Side-chain replacements in a nanobody modelled against a single-stranded DNA-binding protein

The target was a single-stranded DNA-binding protein from Planococcaceae.

Target sequence: MNQVGIVGRLTKDPVTRVMNEGRVHTSFIVAISRNYKNQKGDVETDFVLCSTWGRPAHNVSKYCRKGSLVAVTGRLQSRHYDKDDGTRIYVTEVQGDQIRFLDKKKAAEEETARKQQEPQSEEDFDFQPPGTEQVNV

Starting nanobody (the binder), numbered sequentially along the chain: EVQLVESGGGLVQPGGSLRLSCAASGFNYLPLLESWVRQAPGKGLEWVSYIDGIRDSTNYADSVKGRFTISRDNSKNTLYLQMNSLRAEDTASYYCARDYYGPDGRTVWGQGTLVTVSS

Structure prediction before any mutation:
């Protein structure tokens, strides 16, 4: 079993690449506040590296920015990169299968009003994509 | 293609100052680390300073702490190293490096810039 669900805010604008084979990849960092205070009375934050492919990647790149509130469901993925000096860097990421945009700002409300004809269900925050995702490809 | 280009090296007297620049172009990756690394003549690579791209925190080797300052200008996509109170042991080729996150993530290096501290 490898299943992860997180809710938090982006710490920076997402970074998107179109790969040589045409696949879209988006990477981003989610800040998640702990639900308790440390010994100094501060709430610590966990920074979680996330990535996603395809339609979710396009949607994150189009609708998310620094500070956007998202829910990510997916799996942990362990990766490494070898540096030229022989050092190995290990990275654990959440590979997102589904990303929900939890900000109910003007853009989400406007899109919901325009795209009611799409069979959009189980969204409990009224947010949905603009319905033009394929145009970006 | 991502490219890193260092500048600002040269000959400087002990106690002097120098600012190194590392301009990035073609950059469309989430950086994990943005670093300055040096190699003294006949020596191995030594990490000097880095910015953690996930937490946006800085770190310094003990040998340069208090004398060197790493910084970044995101609008110019440029990494800096301000080097003050330079000493003969700071003589090295200085390289910038970025470790990128992504499906084709890797380390990219600049060509290096020579800093010589000599009286």
């Amino acid at each position: 079993m490898n299943q992860v669900g997180i809710v938090g805010r982006l710490t920076k604008d997402p970074v998107t690449r179109v790969m040589n084979e045409g696949r879209v990849h988006t990477s981003f960092i989610v800040a998640i506040s702990r639900n308790y205070k440390n010994q100094k009375g501060d709430v610590e934050t966990d920074f979680v590296l996330c990535s996603t492919w395809g339609r979710p990647a396009h949607n994150v790149s189009k609708y998310c920015r620094k500070g956007s509130l998202v829910a990510v469901t997916g799996r942990l993925q362990s990766r490494h990169y070898d540096k030229d000096d022989g050092t190995r860097i290990y990275v654990t990421e959440v590979q997102g299968d589904q990303i929900r945009f939890l900000d109910k700002k003007k853009a989400a409300e406007e899109e919901t009003a325009r795209k009611q004809q799409e069979p959009q269900s189980e969204e409990d925050f009224d947010f949905q994509p603009p319905g033009t995702e394929q145009v970006n490809v | 293609e991502v490219q890193l280009v260092e500048s600002g090296g040269g000959l400087v007297q002990p106690g002097g100052s120098l600012r190194l620049s590392c301009a990035a172009s073609g950059f469309n990756y989430l950086p994990l680390l943005e670093s300055w690394v040096r190699q003294a003549p006949g020596k191995g690579l030594e990490w000097v300073s880095y910015i953690d791209g996930i937490r946006d925190s800085t770190n310094y080797a003990d040998s340069v702490k208090g004398r060197f300052t790493i910084s970044r200008d995101n609008s110019k996509n440029t990494l800096y190293l301000q080097m003050n109170s330079l000493r003969a042991e700071d003589t090295a080729s200085y390289y910038c490096a970025r470790d990128y996150y992504g499906p084709d993530g890797r380390t990219v290096w600049g060509q290096g810039t020579l800093v010589t501290v000599s009286s």

All structures and changes in binding were computed, not measured.

Swapping in Asn28 to Leu and Leu30 to Met, both in CDR1, was predicted to leave the nanobody a weaker binder than the starting design. Asn28 had hydrogen-bonded to the backbone of target Thr16 and lain against Arg17, while Leu30 had rested on target Val15 and Ile29. A leucine side chain cannot form that hydrogen bond, but the design could not be placed reliably on the target, so the cause was uncertain. The starting design remained the current lead.

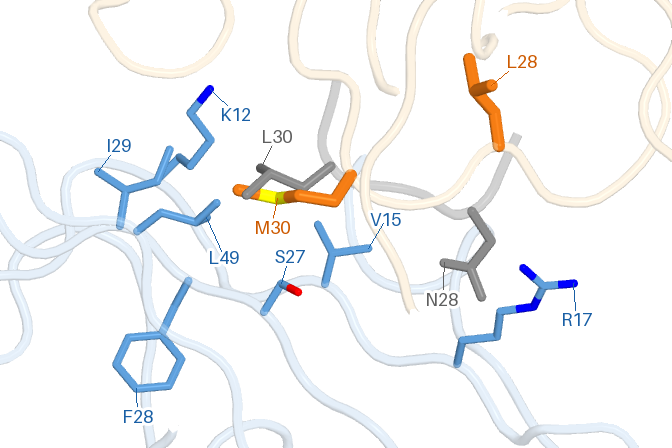
Asn28 to Leu and Leu30 to Met near target Val15, Arg17 and Ile29, with old side chains in gray, new ones in orange and target residues in blue. Only one of the repeated predictions is pictured each time, with dashes for its possible hydrogen bonds; the discussion ignores those that don't recur across predictions.

For Asp56 to Gln in CDR2 with Gly102 to Asn in CDR3, the prediction was worse binding. Asp56 had formed a salt bridge with target Lys12, and the backbone of Gly102 had hydrogen-bonded to target Arg79. No dependable model of the complex emerged. Removing the negative charge and adding a side chain where the loop met the target were both plausible costs.

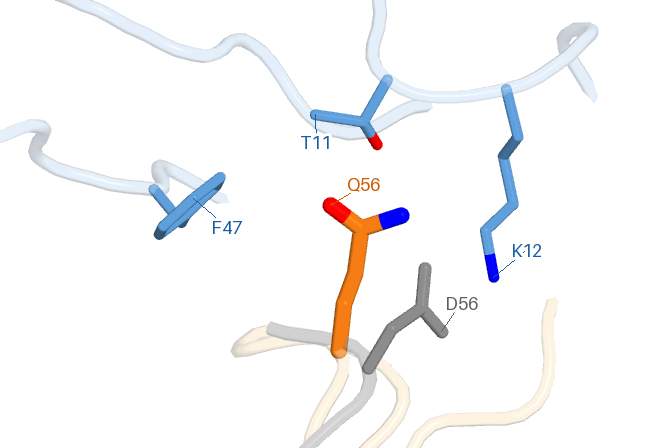
Asp56 to Gln beside target Thr11, Lys12 and Phe47.

For binding to the target, Arg55 to Leu in CDR2 with Tyr100 to Ile in CDR3 was predicted to be highly detrimental. Arg55 had lain against target Phe47, whereas Tyr100 had only grazed target Tyr81. Arginine can spread its long, flat-ended side chain over an aromatic ring in a way leucine cannot, although the design's position was too uncertain to test this explanation.

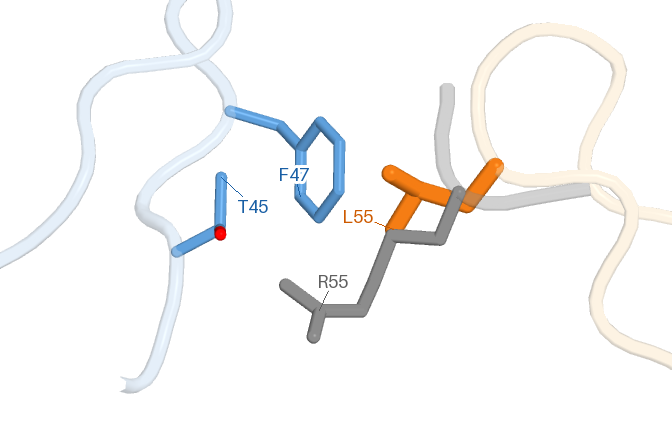
Arg55 to Leu near target Thr45 and Phe47, with the variant laid onto the earlier design's pose.

Within the binder, changing Asp56 to Ser and Asp99 to Ala greatly decreased predicted affinity. Each aspartate had paired with a target lysine, Asp56 with Lys12 and Asp99, in CDR3, with Lys83. The new binding arrangement was unresolved, but neither replacement could form a salt bridge, suggesting that at least one of these charge pairs mattered.

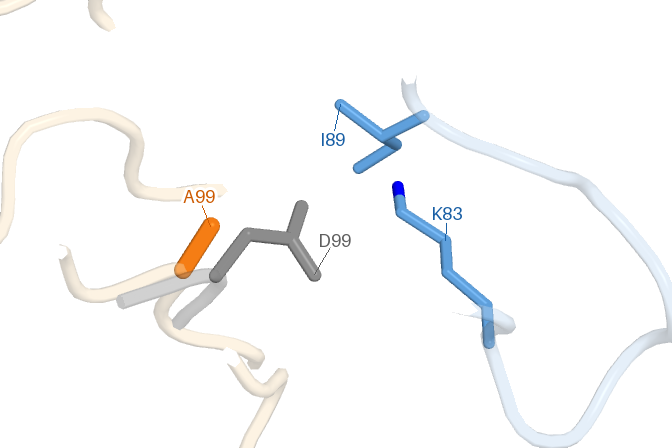
Asp99 to Ala near target Lys83 and Ile89, superimposed on the earlier design's pose.

Asn28 to Asp with Leu33 to Tyr, both in CDR1, was judged to make essentially no difference to predicted binding. Asp28 gave up the contacts with target Thr16 and Arg17 and only brushed Val15. Binder position 33 stayed peripheral, with leucine skimming target Lys83 and Ile89 and tyrosine skimming Tyr81 and Ile89. The hydrogen bond from Asn28 therefore appeared dispensable, and the current lead was unchanged.

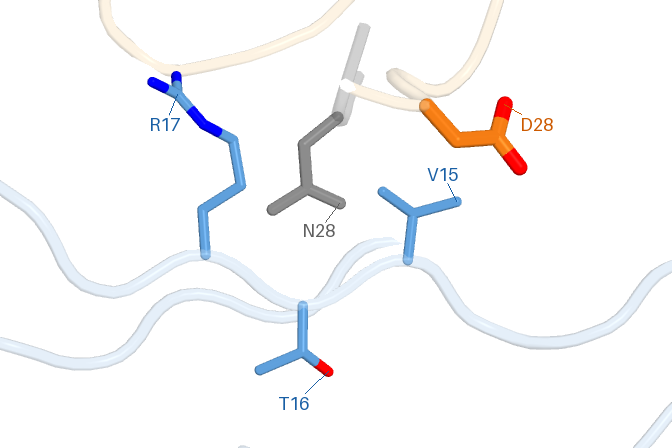
Asn28 to Asp beside target Val15, Thr16 and Arg17.

Introducing Asn28 to His and Leu33 to Phe gave a binder expected to be weaker than the current lead. No trustworthy complex was obtained. Because the preceding design had tolerated both the loss of Asn28's contacts and an aromatic ring at binder position 33, the earlier contacts did not explain this result.

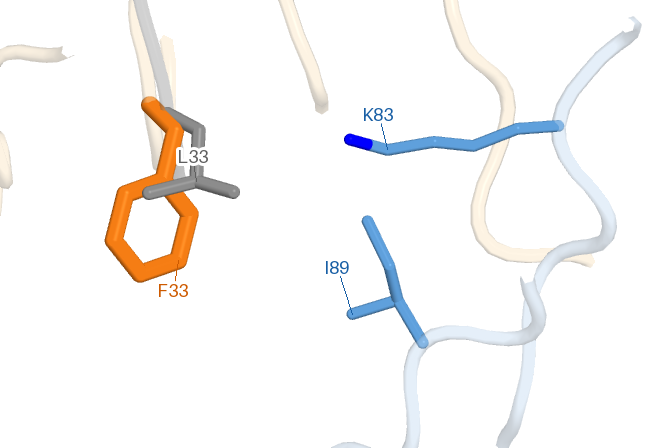
Leu33 to Phe near target Lys83 and Ile89, overlaid on the earlier design's pose.

In short, Tyr29 to Trp in CDR1 with Thr107 to Val in CDR3 meant likely worse binding. Tyr29 had both lain against and hydrogen-bonded to target Arg17, while Thr107 had made little contact with target Lys83. Tryptophan offers a larger ring but no oxygen to accept a hydrogen bond from arginine. This may have mattered, though the design's placement was unreliable.

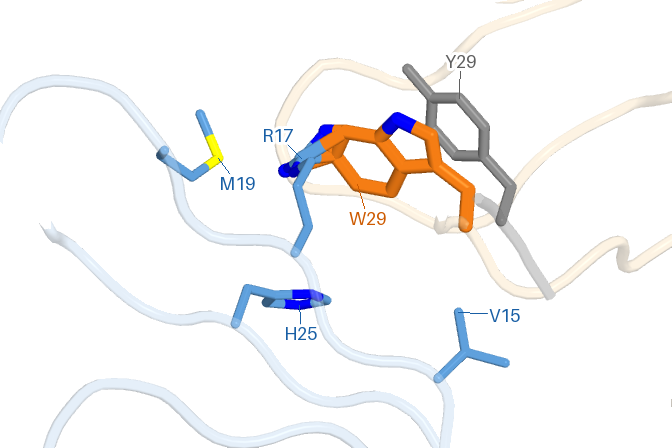
Tyr29 to Trp near target Val15, Arg17, Met19 and His25.

Tyr29 to Gly with Ile54 to Leu was predicted to be strongly detrimental to binding. Glycine removed the side chain that had engaged target Arg17. Ile54, in CDR2, had fitted against a hydrophobic patch formed by target Ile29 and Leu49, where leucine's different branching might fit less well. Without a credible model of the complex, neither replacement could be singled out.

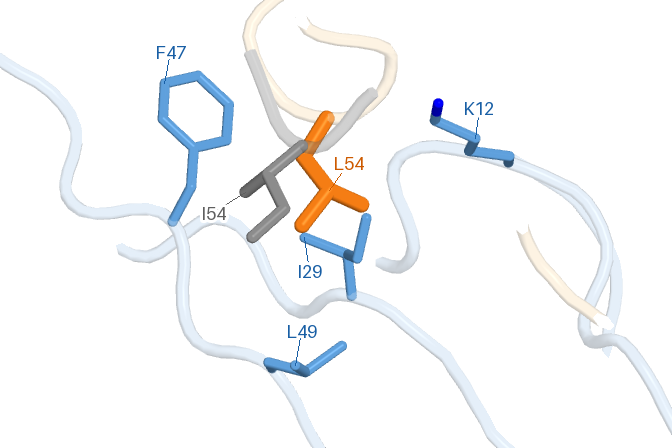
Ile54 to Leu near target Ile29, Phe47 and Leu49, placed on the earlier design's pose.

Changing Pro31 to Val in CDR1 and Tyr101 to Phe in CDR3 increased the binder's predicted affinity. Neither residue at position 31 made steady contact with the target. Phe101 lost tyrosine's hydrogen bond to target Glu93 but still lay against Ser27, Leu49, Val91 and Glu93, and also reached Ser51 and Arg79. Elsewhere, binder Leu32 and Asp99 lost close packing with target Tyr81 and Lys83, respectively. A ring without the hydroxyl may have settled better on this partly hydrophobic surface, although an effect of Val31 on loop shape could not be excluded. This design became the current lead.

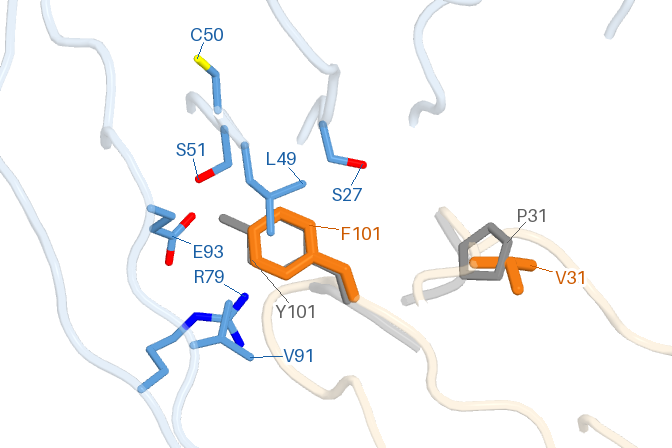
Tyr101 to Phe and Pro31 to Val, with target Ser27, Leu49, Ser51, Arg79, Val91 and Glu93.

For Tyr29 to Asp with Pro103 to Thr, the computed verdict was better binding. Asp29 turned tyrosine's hydrogen bond with target Arg17 into a salt bridge. In CDR3, Thr103 kept proline's contacts with target Met19 and His25, gave up Trp53, and hydrogen-bonded to Arg17 and, through its backbone, to Arg79. The binder shifted, bringing its Phe27 against Arg17, moving its Leu30 from target Val15 and Ile29 to Leu49, and letting its Asp99 hydrogen-bond to target Tyr81. Engaging Arg17 from two loops probably helped, and this design took over as the current lead.

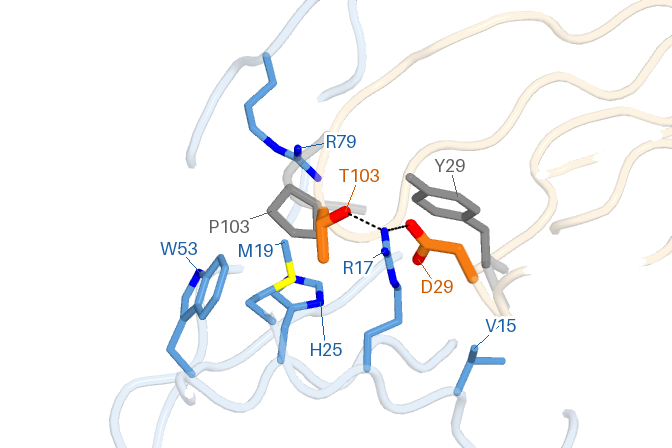
Tyr29 to Asp and Pro103 to Thr, with target Arg17, Met19, His25, Trp53 and Arg79.

Swapping in Asn28 to Thr and Asp29 to Tyr was expected to leave a much weaker binder. Thr28, like the asparagine in the current lead, only grazed target Val15 and Arg17. Tyr29 again hydrogen-bonded to Arg17, but the salt bridge was gone, and as the binder shifted its Asp99 lost contact with target Tyr81. This supported a preference for a negative charge at binder position 29, without isolating it.

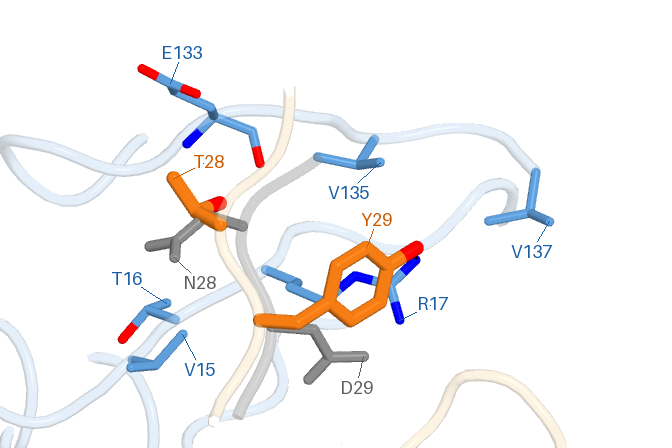
Asp29 to Tyr and Asn28 to Thr near target Val15, Thr16 and Arg17.

The outlook for Asp56 to Gln with Thr107 to Met was far worse predicted binding. Thr107 had been marginal, brushing target Tyr81 and Lys83, whereas Asp56 had supplied the salt bridge to target Lys12. The new complex could not be modelled with confidence. Every design that neutralized Asp56 had fared worse, which pointed to its charge, although each also carried another replacement.

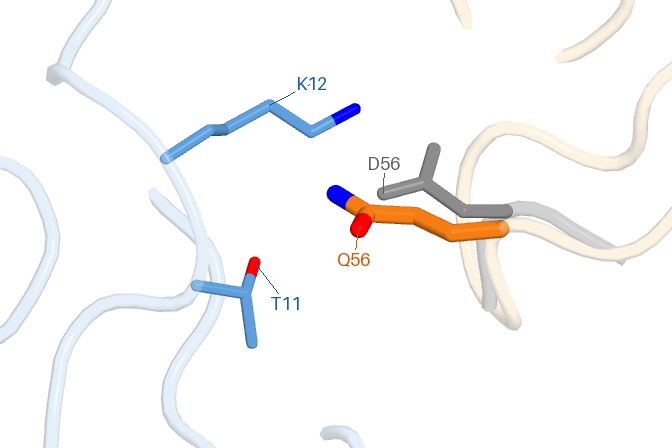
Asp56 to Gln beside target Thr11 and Lys12, laid onto the earlier design's pose.

For target binding, Phe27 to Gln with Asn28 to Phe, both in CDR1, was computed to be very detrimental. The ring of Phe27 had lain against target Arg17, but Gln27 made no lasting contact, and Phe28 stayed too peripheral to compensate. The binder also moved, separating its Ile54 from target Phe47 and its Asp99 from target Tyr81. An aromatic ring beside Arg17 thus seemed more useful at binder position 27 than at 28.

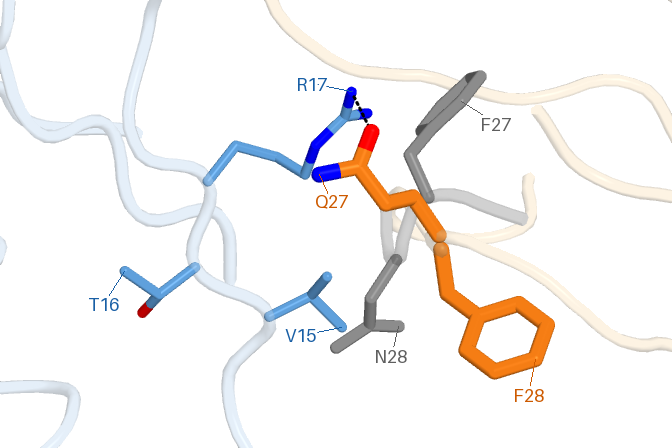
Phe27 to Gln and Asn28 to Phe near target Val15, Thr16 and Arg17.

Within the binder, Leu32 to Ser in CDR1 with Gly53 to Leu in CDR2 sharply decreased modelled affinity. Leu32 had only lightly touched target Tyr81 and Val91, while the backbone of Gly53 had hydrogen-bonded to target Lys12. A bulky side chain could have crowded that approach or restricted the loop's shape, but no reliable complex was available to show this.

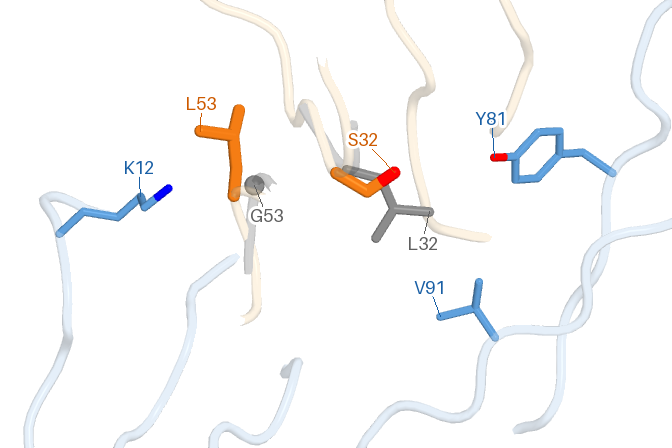
Leu32 to Ser and Gly53 to Leu with target Lys12, Tyr81 and Val91, superimposed on the earlier design's pose.

Phe101 to Tyr with Thr103 to His was assessed as worse for predicted binding. Tyr101 hydrogen-bonded to target Ser51 and Glu93 and kept Leu49, but left Arg79, Tyr81 and Val91 for His25 and Ser27. His103 retained none of threonine's contacts with target Arg17, Met19, His25 and Arg79. In the shifted complex, binder Asp99 again parted from target Tyr81. The new hydrogen bonds apparently did not repay these losses.

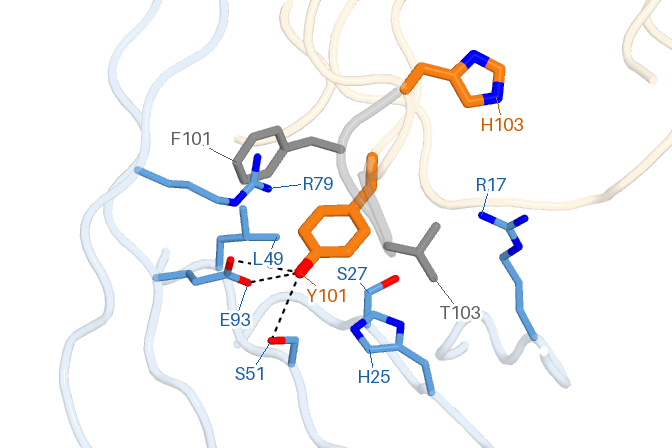
Phe101 to Tyr and Thr103 to His, with target Arg17, His25, Leu49, Ser51, Arg79 and Glu93.

Introducing Gly102 to Arg and Arg106 to Gln, both in CDR3, was predicted to produce a far weaker binder. Arg106 had scarcely reached target Tyr81, whereas the backbone of Gly102 had bonded to target Arg79. The design's position was uncertain. As with the earlier asparagine, there may have been no room for a side chain at position 102, and arginine would also bring a positive charge near Arg79.

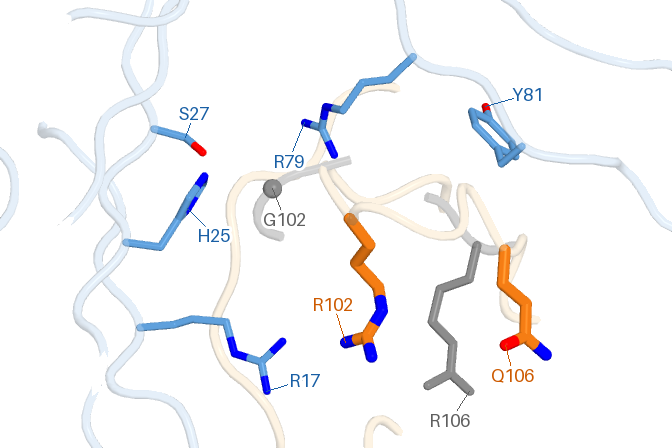
Gly102 to Arg and Arg106 to Gln with target Arg17, Arg79 and Tyr81, overlaid on the earlier design's pose.

In brief, Gly53 to Phe with Thr103 to Ile meant likely much worse binding. Phe53 lost the backbone hydrogen bond to target Lys12, and the binder shifted so that its Asp56 no longer paired with that lysine. Ile103 lay against target Arg17, Met19, His25 and Trp53 but lacked threonine's hydrogen bonds to Arg17 and Arg79. The added hydrophobic contact seemed a poor exchange for polar interactions at both sites.

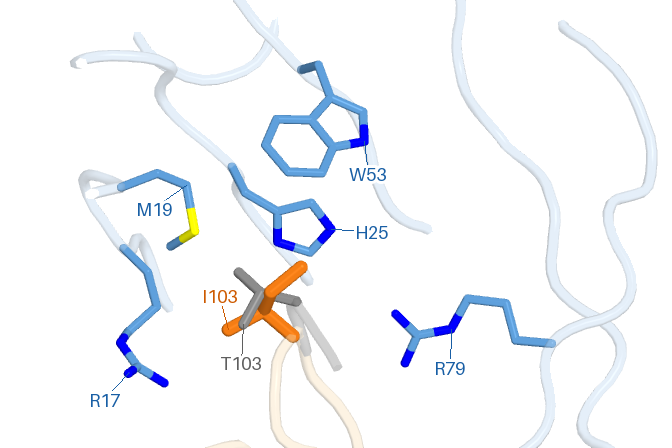
Thr103 to Ile among target Arg17, Met19, His25, Trp53 and Arg79.

For binding to the target, Asn28 to Leu with Leu30 to Met was predicted to be beneficial in the current lead. Leu28 only grazed target Arg17. Leu30 had touched target Ser27 and Leu49, and with a shift of the binder the longer, flexible Met30 also reached Val15, Phe28 and Ile29, making it the likelier contributor. The same pair had been unfavorable in the starting design, so its effect evidently depended on the intervening replacements, perhaps because they had repositioned CDR1. This design became the current lead.

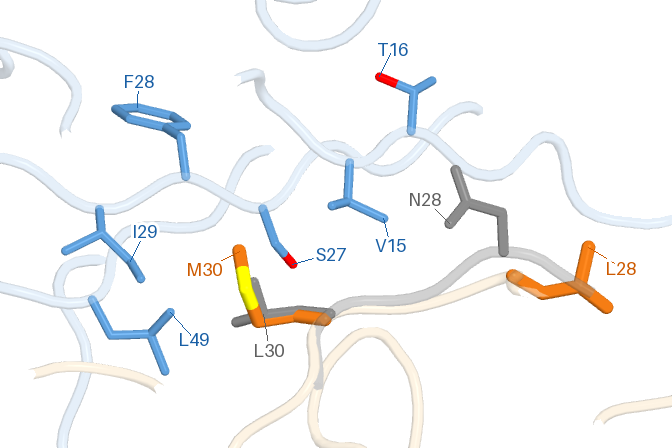
Asn28 to Leu and Leu30 to Met, with target Val15, Ser27, Phe28, Ile29 and Leu49.

That design was the best overall, with a confidently modelled interface and far better predicted binding than the start. It carried Asn28 to Leu, Tyr29 to Asp, Leu30 to Met, Pro31 to Val, Tyr101 to Phe and Pro103 to Thr.

Best design: EVQLVESGGGLVQPGGSLRLSCAASGFLDMVLLESWVRQAPGKGLEWVSYIDGIRDSTNYADSVKGRFTISRDNSKNTLYLQMNSLRAEDTASYYCARDYFGTDGRTVWGQGTLVTVSS

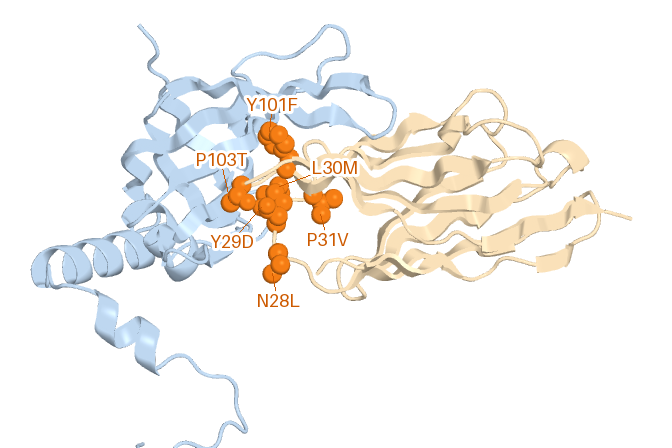
The whole final complex, with the target in pale blue, the binder in pale orange and side chains that differ from the start as orange spheres.

Because replacements were made in pairs, the preferences at individual positions were inferences. The predictions favored acidic binder residues facing the target's basic ones: Asp29 against Arg17, Asp56 against Lys12, and Asp99 against Lys83, with a further hydrogen bond to Tyr81. Around target Leu49 they favored hydrophobic side chains, namely the binder's flexible Met30, branched Ile54 and aromatic Phe101. Binder position 103 was best served by a small hydrogen-bonding threonine beside target Arg17, and positions 53 and 102 by glycines whose backbones could reach target Lys12 and Arg79. Binder Arg55 on target Phe47 and framework Trp109, hydrogen-bonded to target Asp84, completed the interface, although Trp109 was never varied.

The predictions disfavored neutralizing those aspartates, adding side chains at the two glycines, placing histidine or isoleucine at binder position 103, and giving up the binder's Phe27 or Arg55.